# Nanobody design against a ChsH2 C-terminal OB-fold domain-containing protein

The target was a ChsH2 C-terminal OB-fold domain-containing protein from Burkholderiaceae.

Target sequence: MMPVPIESARSKYLQGLASGKLLYQFDRVAGVPVFFPREVGPSGRPDALEWRCSAGFGAIYAITVFHPKGRAPYPIVIVELDEGFRLMSTVIGDCAGLSIGSRVRAGFEATADEYRVVFEVVR

Starting nanobody, numbered sequentially: ELQLVESGGGLVQAGGSLTVSCAASGRSLRRFALAWSRQAPGKERELVAGIRGKGVTKYADTVKGRFTISRDNAKNTLYLQMNSLKPEDTAMYYCAAKKVFRPEDEGNYDYWGQGTQVTVSG

Structure prediction before any mutation:
């Protein structure tokens, strides 16, 4: 009988994405969200980290448009989630008028091996 | 561009079984959330079964235990195996696909096939 592997912070995050959940961590001692999931937060205390689920709403914090040769341009964005953490992503769907401060919500897109979070403009 | 074509519909006796297929072209299905929906005459379209990611499946309560959704990535084909068919399963069956999924937006798909008719006689 093989033991069940210990679930890493990254593995738990990815399983959340496959279930349509944007998980993040919160360091209860430092009082701040933690994103890129990790084993230890800014407080240095591993028992201070707790998992939380983002509602998936946020705003564009930074944006640039990438112009690949022979393909349509697409946005590269940093989104600040309402819970106070940031992540790099893209915006899918209608990007007309997309700018810093535009309201967005998370969606989940399959890649070859995993899911990734992407965003759409909230109307 | 992704195109979806259903086949395998027909007339079947109550209690019988039928498999419908959805052949995809233009793009690989492996990166899509996929579903079968159905629409009976005079009724709204309803989600029957969905499959996404690494084989996560979902079924309408009315078909749970009788229908099985599956896909074959090598053949780029989505299947619905329907067992213990009832007259109320009579409907046009549609294959659907969506690249970006959200649990709260269930039933909203970007690509649809033309449908295949399944008729269950009593």
């Amino acid at each position: 009988m093989m033991p069940v592997p210990i679930e890493s912070a990254r593995s738990k995050y990815l399983q959340g994405l496959a279930s349509g959940k944007l998980l993040y961590q919160f360091d209860r001692v430092a009082g701040v969200p933690v994103f890129f999931p990790r084993e230890v937060g800014p407080s240095g205390r591993p028992d201070a980290l707790e998992w939380r689920c983002s509602a998936g709403f946020g705003a564009i914090y930074a944006i640039t448009v990438f112009h690949p040769k022979g393909r349509a341009p697409y946005p590269i964005v940093i989104v600040e989630l309402d819970e106070g953490f940031r992540l790099m992503s893209t915006v899918i769907g209608d990007c007309a008028g997309l700018s810093i401060g535009s309201r967005v919500r998370a969606g989940f897109e399959a890649t070859a091996d995993e899911y990734r979070v992407v965003f759409e403009v909230v109307r | 561009e992704l195109q979806l074509v259903e086949s395998g519909g027909g007339l079947v006796q109550a209690g019988g079984s039928l498999t419908v297929s959805c052949a995809a072209s233009g793009r690989s299905l492996r990166r899509f959330a996929l579903a079968w929906s159905r629409q009976a005459p005079g009724k709204e379209r309803e989600l029957v079964a969905g499959i996404r990611g690494k084989g996560v499946t979902k079924y309408a309560d009315t078909v749970k235990g009788r229908f099985t959704i599956s896909r074959d990535n090598a053949k780029n084909t989505l299947y619905l195996q329907m067992n213990s068919l009832k007259p109320e399963d009579t409907a046009m069956y549609y294959c659907a696909a969506k690249k970006v999924f959200r649990p709260e937006d269930e039933g909203n798909y970007d690509y649809w096939g033309q449908g295949t008719q399944v008729t269950v006689s009593g």

All structures and outcomes here were predicted by computation, and none was tested experimentally.

Round 1. The edits were R52Y/V100D/P103G. In CDR2, Arg52 had hydrogen-bonded to the backbone of target Ala18. In CDR3, Val100 had rested against target Gly107, Glu109 and Val118, and Pro103 against target Gly20. The variant's predicted affinity came out behind that of the starting design, which remained the running best. No reliable bound structure emerged, but Asp100 may have put an unwelcome negative charge beside target Glu109.

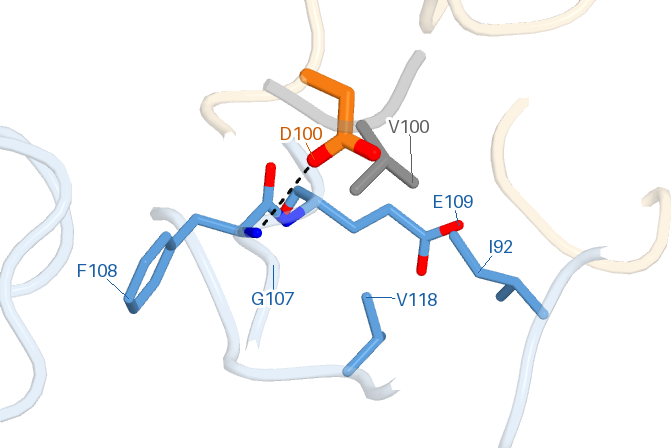
V100D near target Gly107, Glu109 and Val118, with the old side chain in gray, the new one in orange and target residues in blue. Each close-up shows one of several predicted models, with close polar atoms joined by dashes; the text counts only contacts that most of the models share.

Round 2. R31L/K99R/P103G replaced CDR1 Arg31, which had touched target Ala112, and CDR3 Lys99 and Pro103, which had touched target Glu109 and Gly20 respectively. What these edits did to predicted binding was weaken it. The variant could not be placed with confidence, so the cause stayed open.

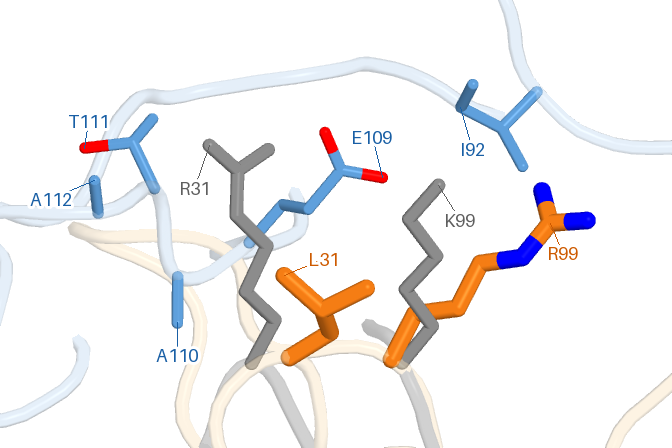
R31L/K99R overlaid on the earlier design's pose, near target Glu109, Ala110 and Ala112.

Round 3. R30K/F101M changed Arg30, which had hydrogen-bonded to the backbone of target Ala112, and Phe101, which had nestled among target Ser19, Gly20, Phe108 and Tyr115 while pairing backbones with Phe108. Introduced into this binder, the pair was a setback for modelled binding. The new contacts were uncertain. Flexible methionine may have filled this aromatic site less well than a ring, though R30K could also have contributed.

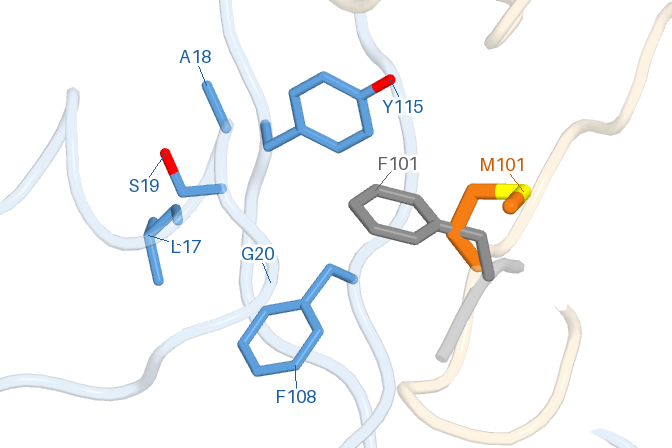
F101M with target Ser19, Gly20, Phe108 and Tyr115.

Round 4. The edits were F32Y/R102Y. Phe32 had made no lasting target contact. Arg102 had lain along target Arg105, Ala106 and Gly107, hydrogen-bonding to the Ala106 backbone and forming a salt bridge with target Glu120. Swapping in the tyrosines left the nanobody a stronger predicted binder, and it became the running best. Tyr102 covered the same patch and hydrogen-bonded to Glu120, while Tyr32 grazed target Ala110 and Tyr115. Lys99 gained hydrogen bonds to target Ala110 and Val100 reached target Ile92, although Gly53 lost its backbone bond to target Tyr115. Relief of the repulsion between binder Arg102 and target Arg105 was a plausible reason, but neither edit was tested alone.

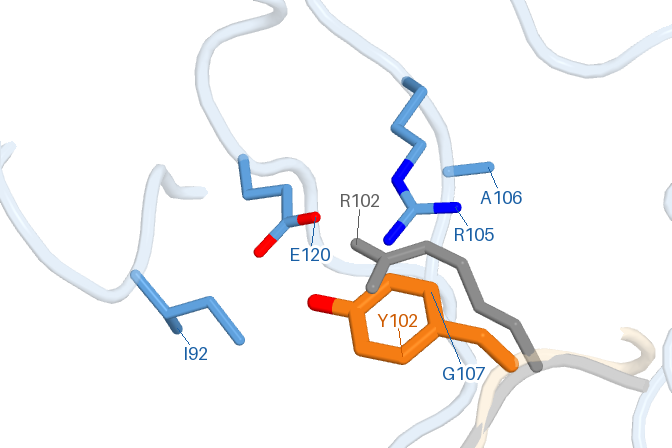
R102Y with target Arg105, Ala106, Gly107 and Glu120.

Round 5. R52K replaced an arginine that had bonded to the backbone of target Ala18 and by now also leaned on target Tyr115. The modelled interaction lost strength against the running best, and no dependable pose was found. Since lysine kept the positive charge, the site probably relied on arginine's reach or its flat, hydrogen-bonding guanidinium group.

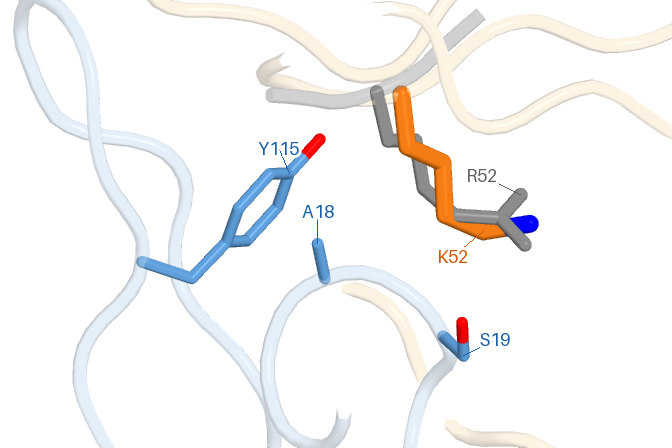
R52K with target Ala18, Ser19 and Tyr115.

Round 6. F101M/Y102F/P103D altered consecutive CDR3 residues. Phe101 had sat against target Phe108 and Tyr115, Tyr102 had bonded to target Glu120, and Pro103 had touched target Gly20 and Phe108. Set against the running best, the variant's computed affinity came out far behind. Its placement was unreliable, but losing an aromatic ring, a bonding hydroxyl and proline's rigidity together may have undone the loop's fit.

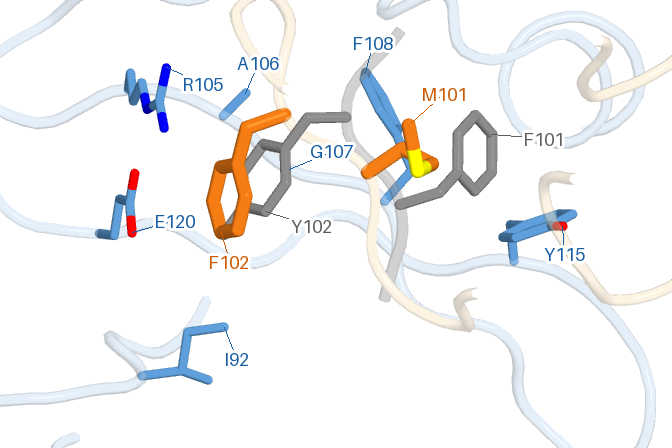
F101M/Y102F with target Arg105, Phe108, Tyr115 and Glu120.

Round 7. V56N changed a CDR2 valine that had rested on target Ala18 and Ser19. What it did to predicted binding was strengthen it, and the edit was carried forward. Asn56 kept the Ala18 contact and added a hydrogen bond to Ser19, suggesting that a small amide suited this polar spot better than a hydrocarbon side chain.

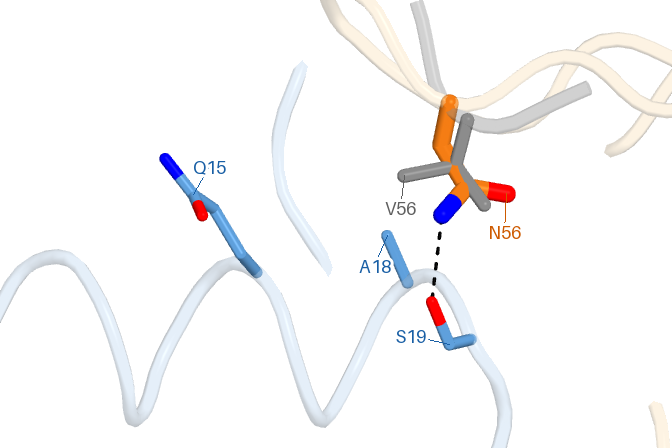
V56N with target Gln15, Ala18 and Ser19.

Round 8. The edits were R52H/G53N/D105Y. Arg52 had engaged target Ala18 and Tyr115, Gly53 had brushed target Asp113 and Tyr115, and Asp105 no longer had a consistent target partner. Introduced together, they were a large setback for predicted binding. No trustworthy complex emerged. Histidine may have been too short to stand in for arginine, or Asn53 may have crowded the loop.

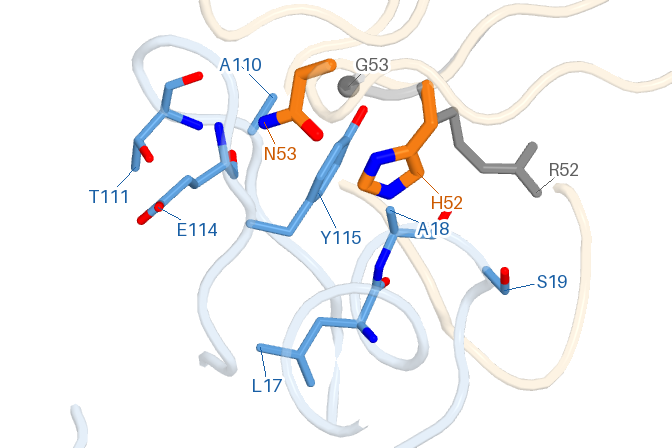
R52H/G53N overlaid on the earlier design's pose, near target Ala18, Ser19 and Tyr115.

Round 9. A33T/G55D/E104D replaced Ala33, which had lightly touched target Ala110 and Tyr115, Gly55, which had no regular contact, and Glu104, which had formed a salt bridge with target Arg105. Swapping these in left the nanobody a much stronger predicted binder and the new running best. Thr33 in CDR1 hydrogen-bonded to target Tyr115, Asp104 kept the salt bridge, and Asp55 found no stable partner. The threonine's bond was the most visible explanation, though its share could not be separated from the other edits.

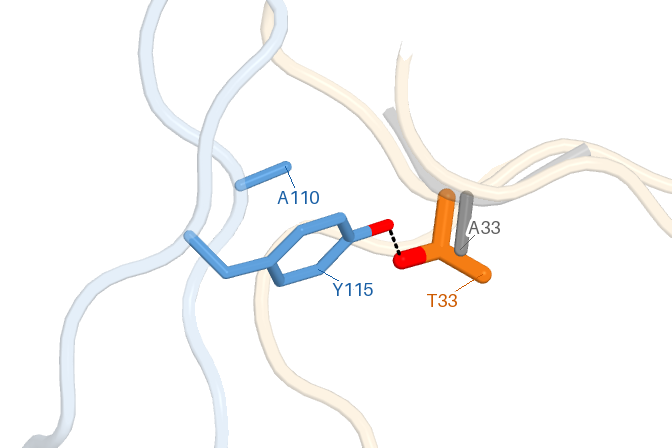
A33T with target Ala110 and Tyr115.

Round 10. The edits were R52W/G53N/P103Q. Arg52 had contacted target Ala18 and Tyr115, Gly53 had skimmed target Asp113 and Tyr115, and Pro103 had lain against target Gly20 and Phe108. The computed interaction lost much strength against the running best. Trp52 covered both of arginine's partners and made a backbone hydrogen bond to Tyr115, but lacked the bond to Ala18. Asn53 made only glancing contacts, Gln103 bonded to the Gly20 backbone but left Phe108, and Asn56 lost its bond to target Ser19. The new bonds apparently did not make up for these losses.

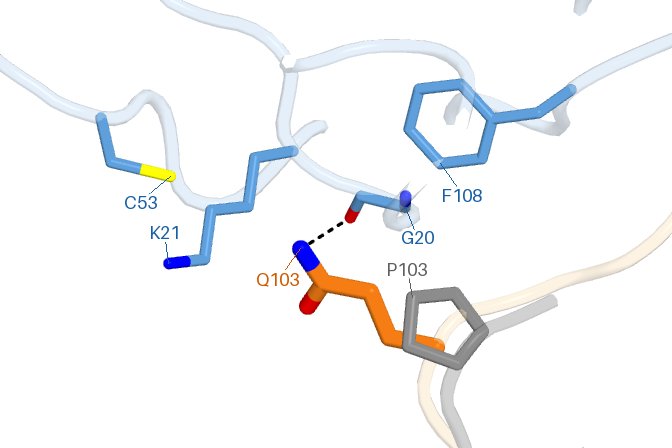
P103Q with target Gly20, Lys21 and Phe108.

Round 11. R30Q/R31Y/D104R replaced the CDR1 arginines resting on target Ala112, of which Arg30 by now also held target Asp113 through a salt bridge and a backbone hydrogen bond. Asp104 had paired with target Arg105. The variant's predicted affinity came out far behind the running best. Gln30 only grazed target Ala110, Tyr31 lay on target Thr111 and Ala112, and Arg104 scarcely reached target Phe57. Binder Asp105 took over the bridge to Arg105, while Phe101 slipped off target Ser19. Disrupting the original charge pairs probably contributed.

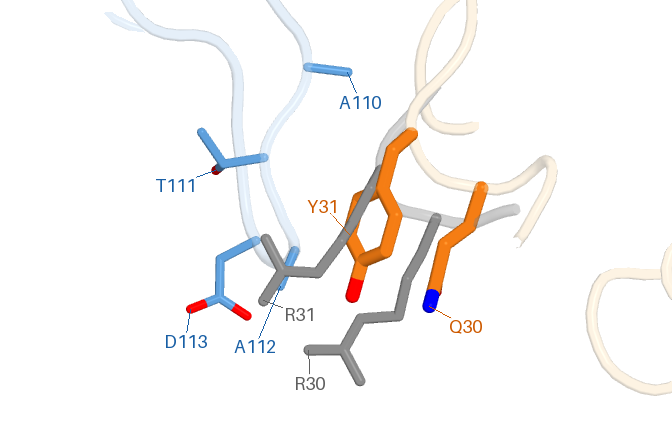
R30Q/R31Y with target Ala110, Thr111, Ala112 and Asp113.

Round 12. K99Y removed a lysine that had lain against target Glu109 and hydrogen-bonded to the backbone of target Ala110. What it did to modelled binding was weaken it greatly. The bound geometry was uncertain, but a bulky, neutral ring likely matched this acidic spot less well than a slender, positive side chain.

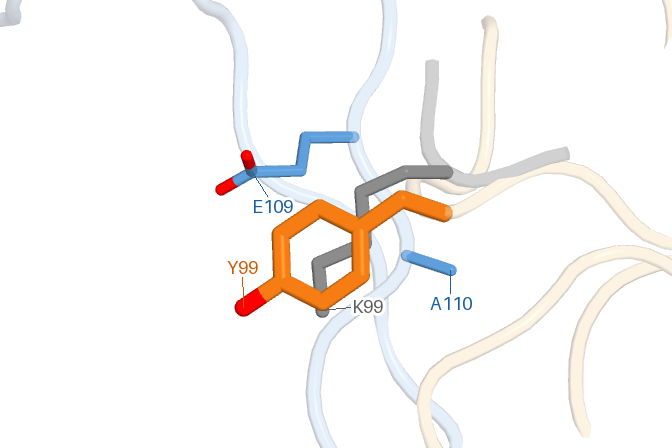
K99Y overlaid on the earlier design's pose, near target Glu109 and Ala110.

Round 13. T33Y/K99N/D104Y changed the residues that had bonded to target Tyr115, Ala110 and Arg105 respectively. Introduced into this binder, the set was a large setback for expected binding. No convincing pose was obtained. Added bulk at binder position 33 and lost charges at 99 and 104 were all possible causes.

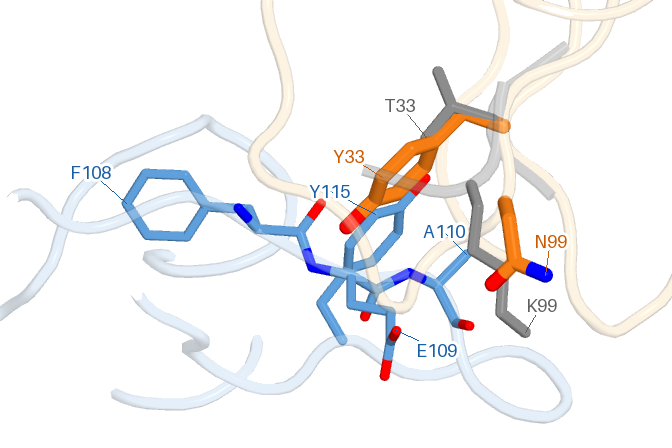
T33Y/K99N overlaid on the earlier design's pose, near target Glu109, Ala110 and Tyr115.

Round 14. The edits were T33D/N56L. Thr33 had hydrogen-bonded to target Tyr115, and Asn56 to target Ser19 while touching target Ala18. Swapping in the pair left the nanobody a much weaker predicted binder. Asp33 still bonded to Tyr115, as the Gly53 backbone now did again, but Leu56 hardly met Ala18 or Ser19. The unedited Phe101 lost its packing against target Ser19, Phe108 and Tyr115, suggesting that the disturbance had spread to CDR3.

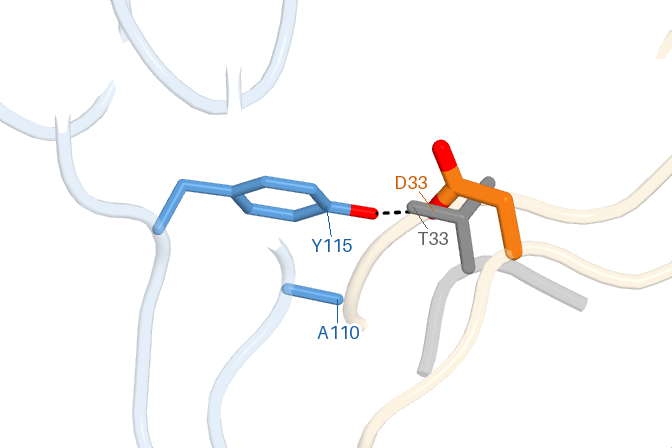
T33D with target Ala110 and Tyr115.

Round 15. R52G removed the side chain that had bonded to target Ala18 and leaned on target Tyr115. The predicted interaction lost a great deal of strength against the running best. Gly52 kept only a faint contact with Tyr115, Asn56 lost its bond to target Ser19, and Arg30 lost both its packing against target Ala112 and its salt bridge with target Asp113. Arg52 therefore seemed to support contacts well beyond its own.

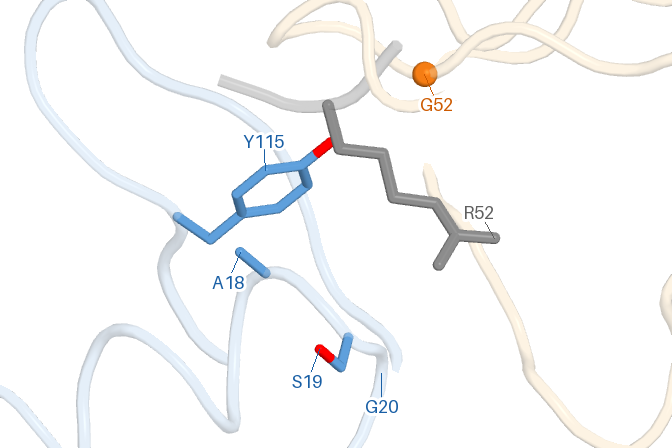
R52G with target Ala18, Ser19, Gly20 and Tyr115.

The best design overall came from round 9 and carried F32Y/A33T/G55D/V56N/R102Y/E104D. It was predicted to bind far better than the start, with a confidently modelled interface.

Final sequence: ELQLVESGGGLVQAGGSLTVSCAASGRSLRRYTLAWSRQAPGKERELVAGIRGKDNTKYADTVKGRFTISRDNAKNTLYLQMNSLKPEDTAMYYCAAKKVFYPDDEGNYDYWGQGTQVTVSG

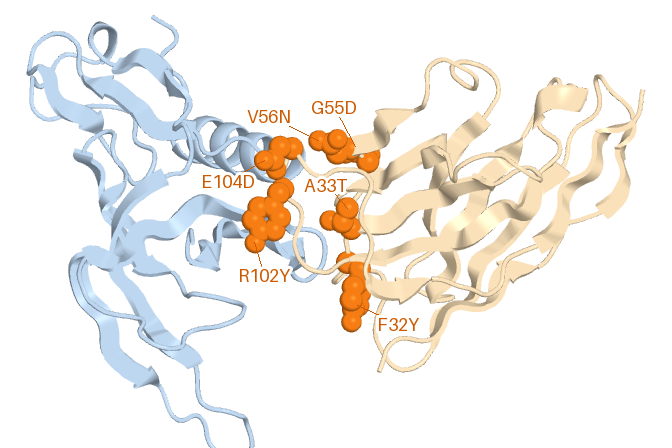
The final complex, with the target in pale blue, the binder in pale orange and side chains that differ from the start as orange spheres.

The predictions favored a CDR3 laid along the target strand from Arg105 to Ala110, with backbone hydrogen bonds from binder positions 99 and 101. The preferred side chains were lysine at 99 beside target Glu109, a small hydrophobe at 100, phenylalanine at 101 against target Phe108 and Tyr115, and proline at 103. Near target Arg105, they favored a neutral Tyr102 able to bond to target Glu120, and an acidic residue at 104. Of these CDR3 positions, only 99 was edited alone.

Outside CDR3, single edits supported Arg52, spanning target Ala18 and Tyr115, and Asn56, bonding to target Ser19. The best model also had a small hydroxyl side chain at binder position 33 for target Tyr115, and met target Asp113 with Arg30 and the framework residues Arg71 and Asn73. The predictions argued against replacing binder Arg52, even with lysine, or putting tyrosine at 99. Less directly, through combined edits, they disfavored removing the ring at 101 or the proline at 103, and placing a positive charge next to target Arg105.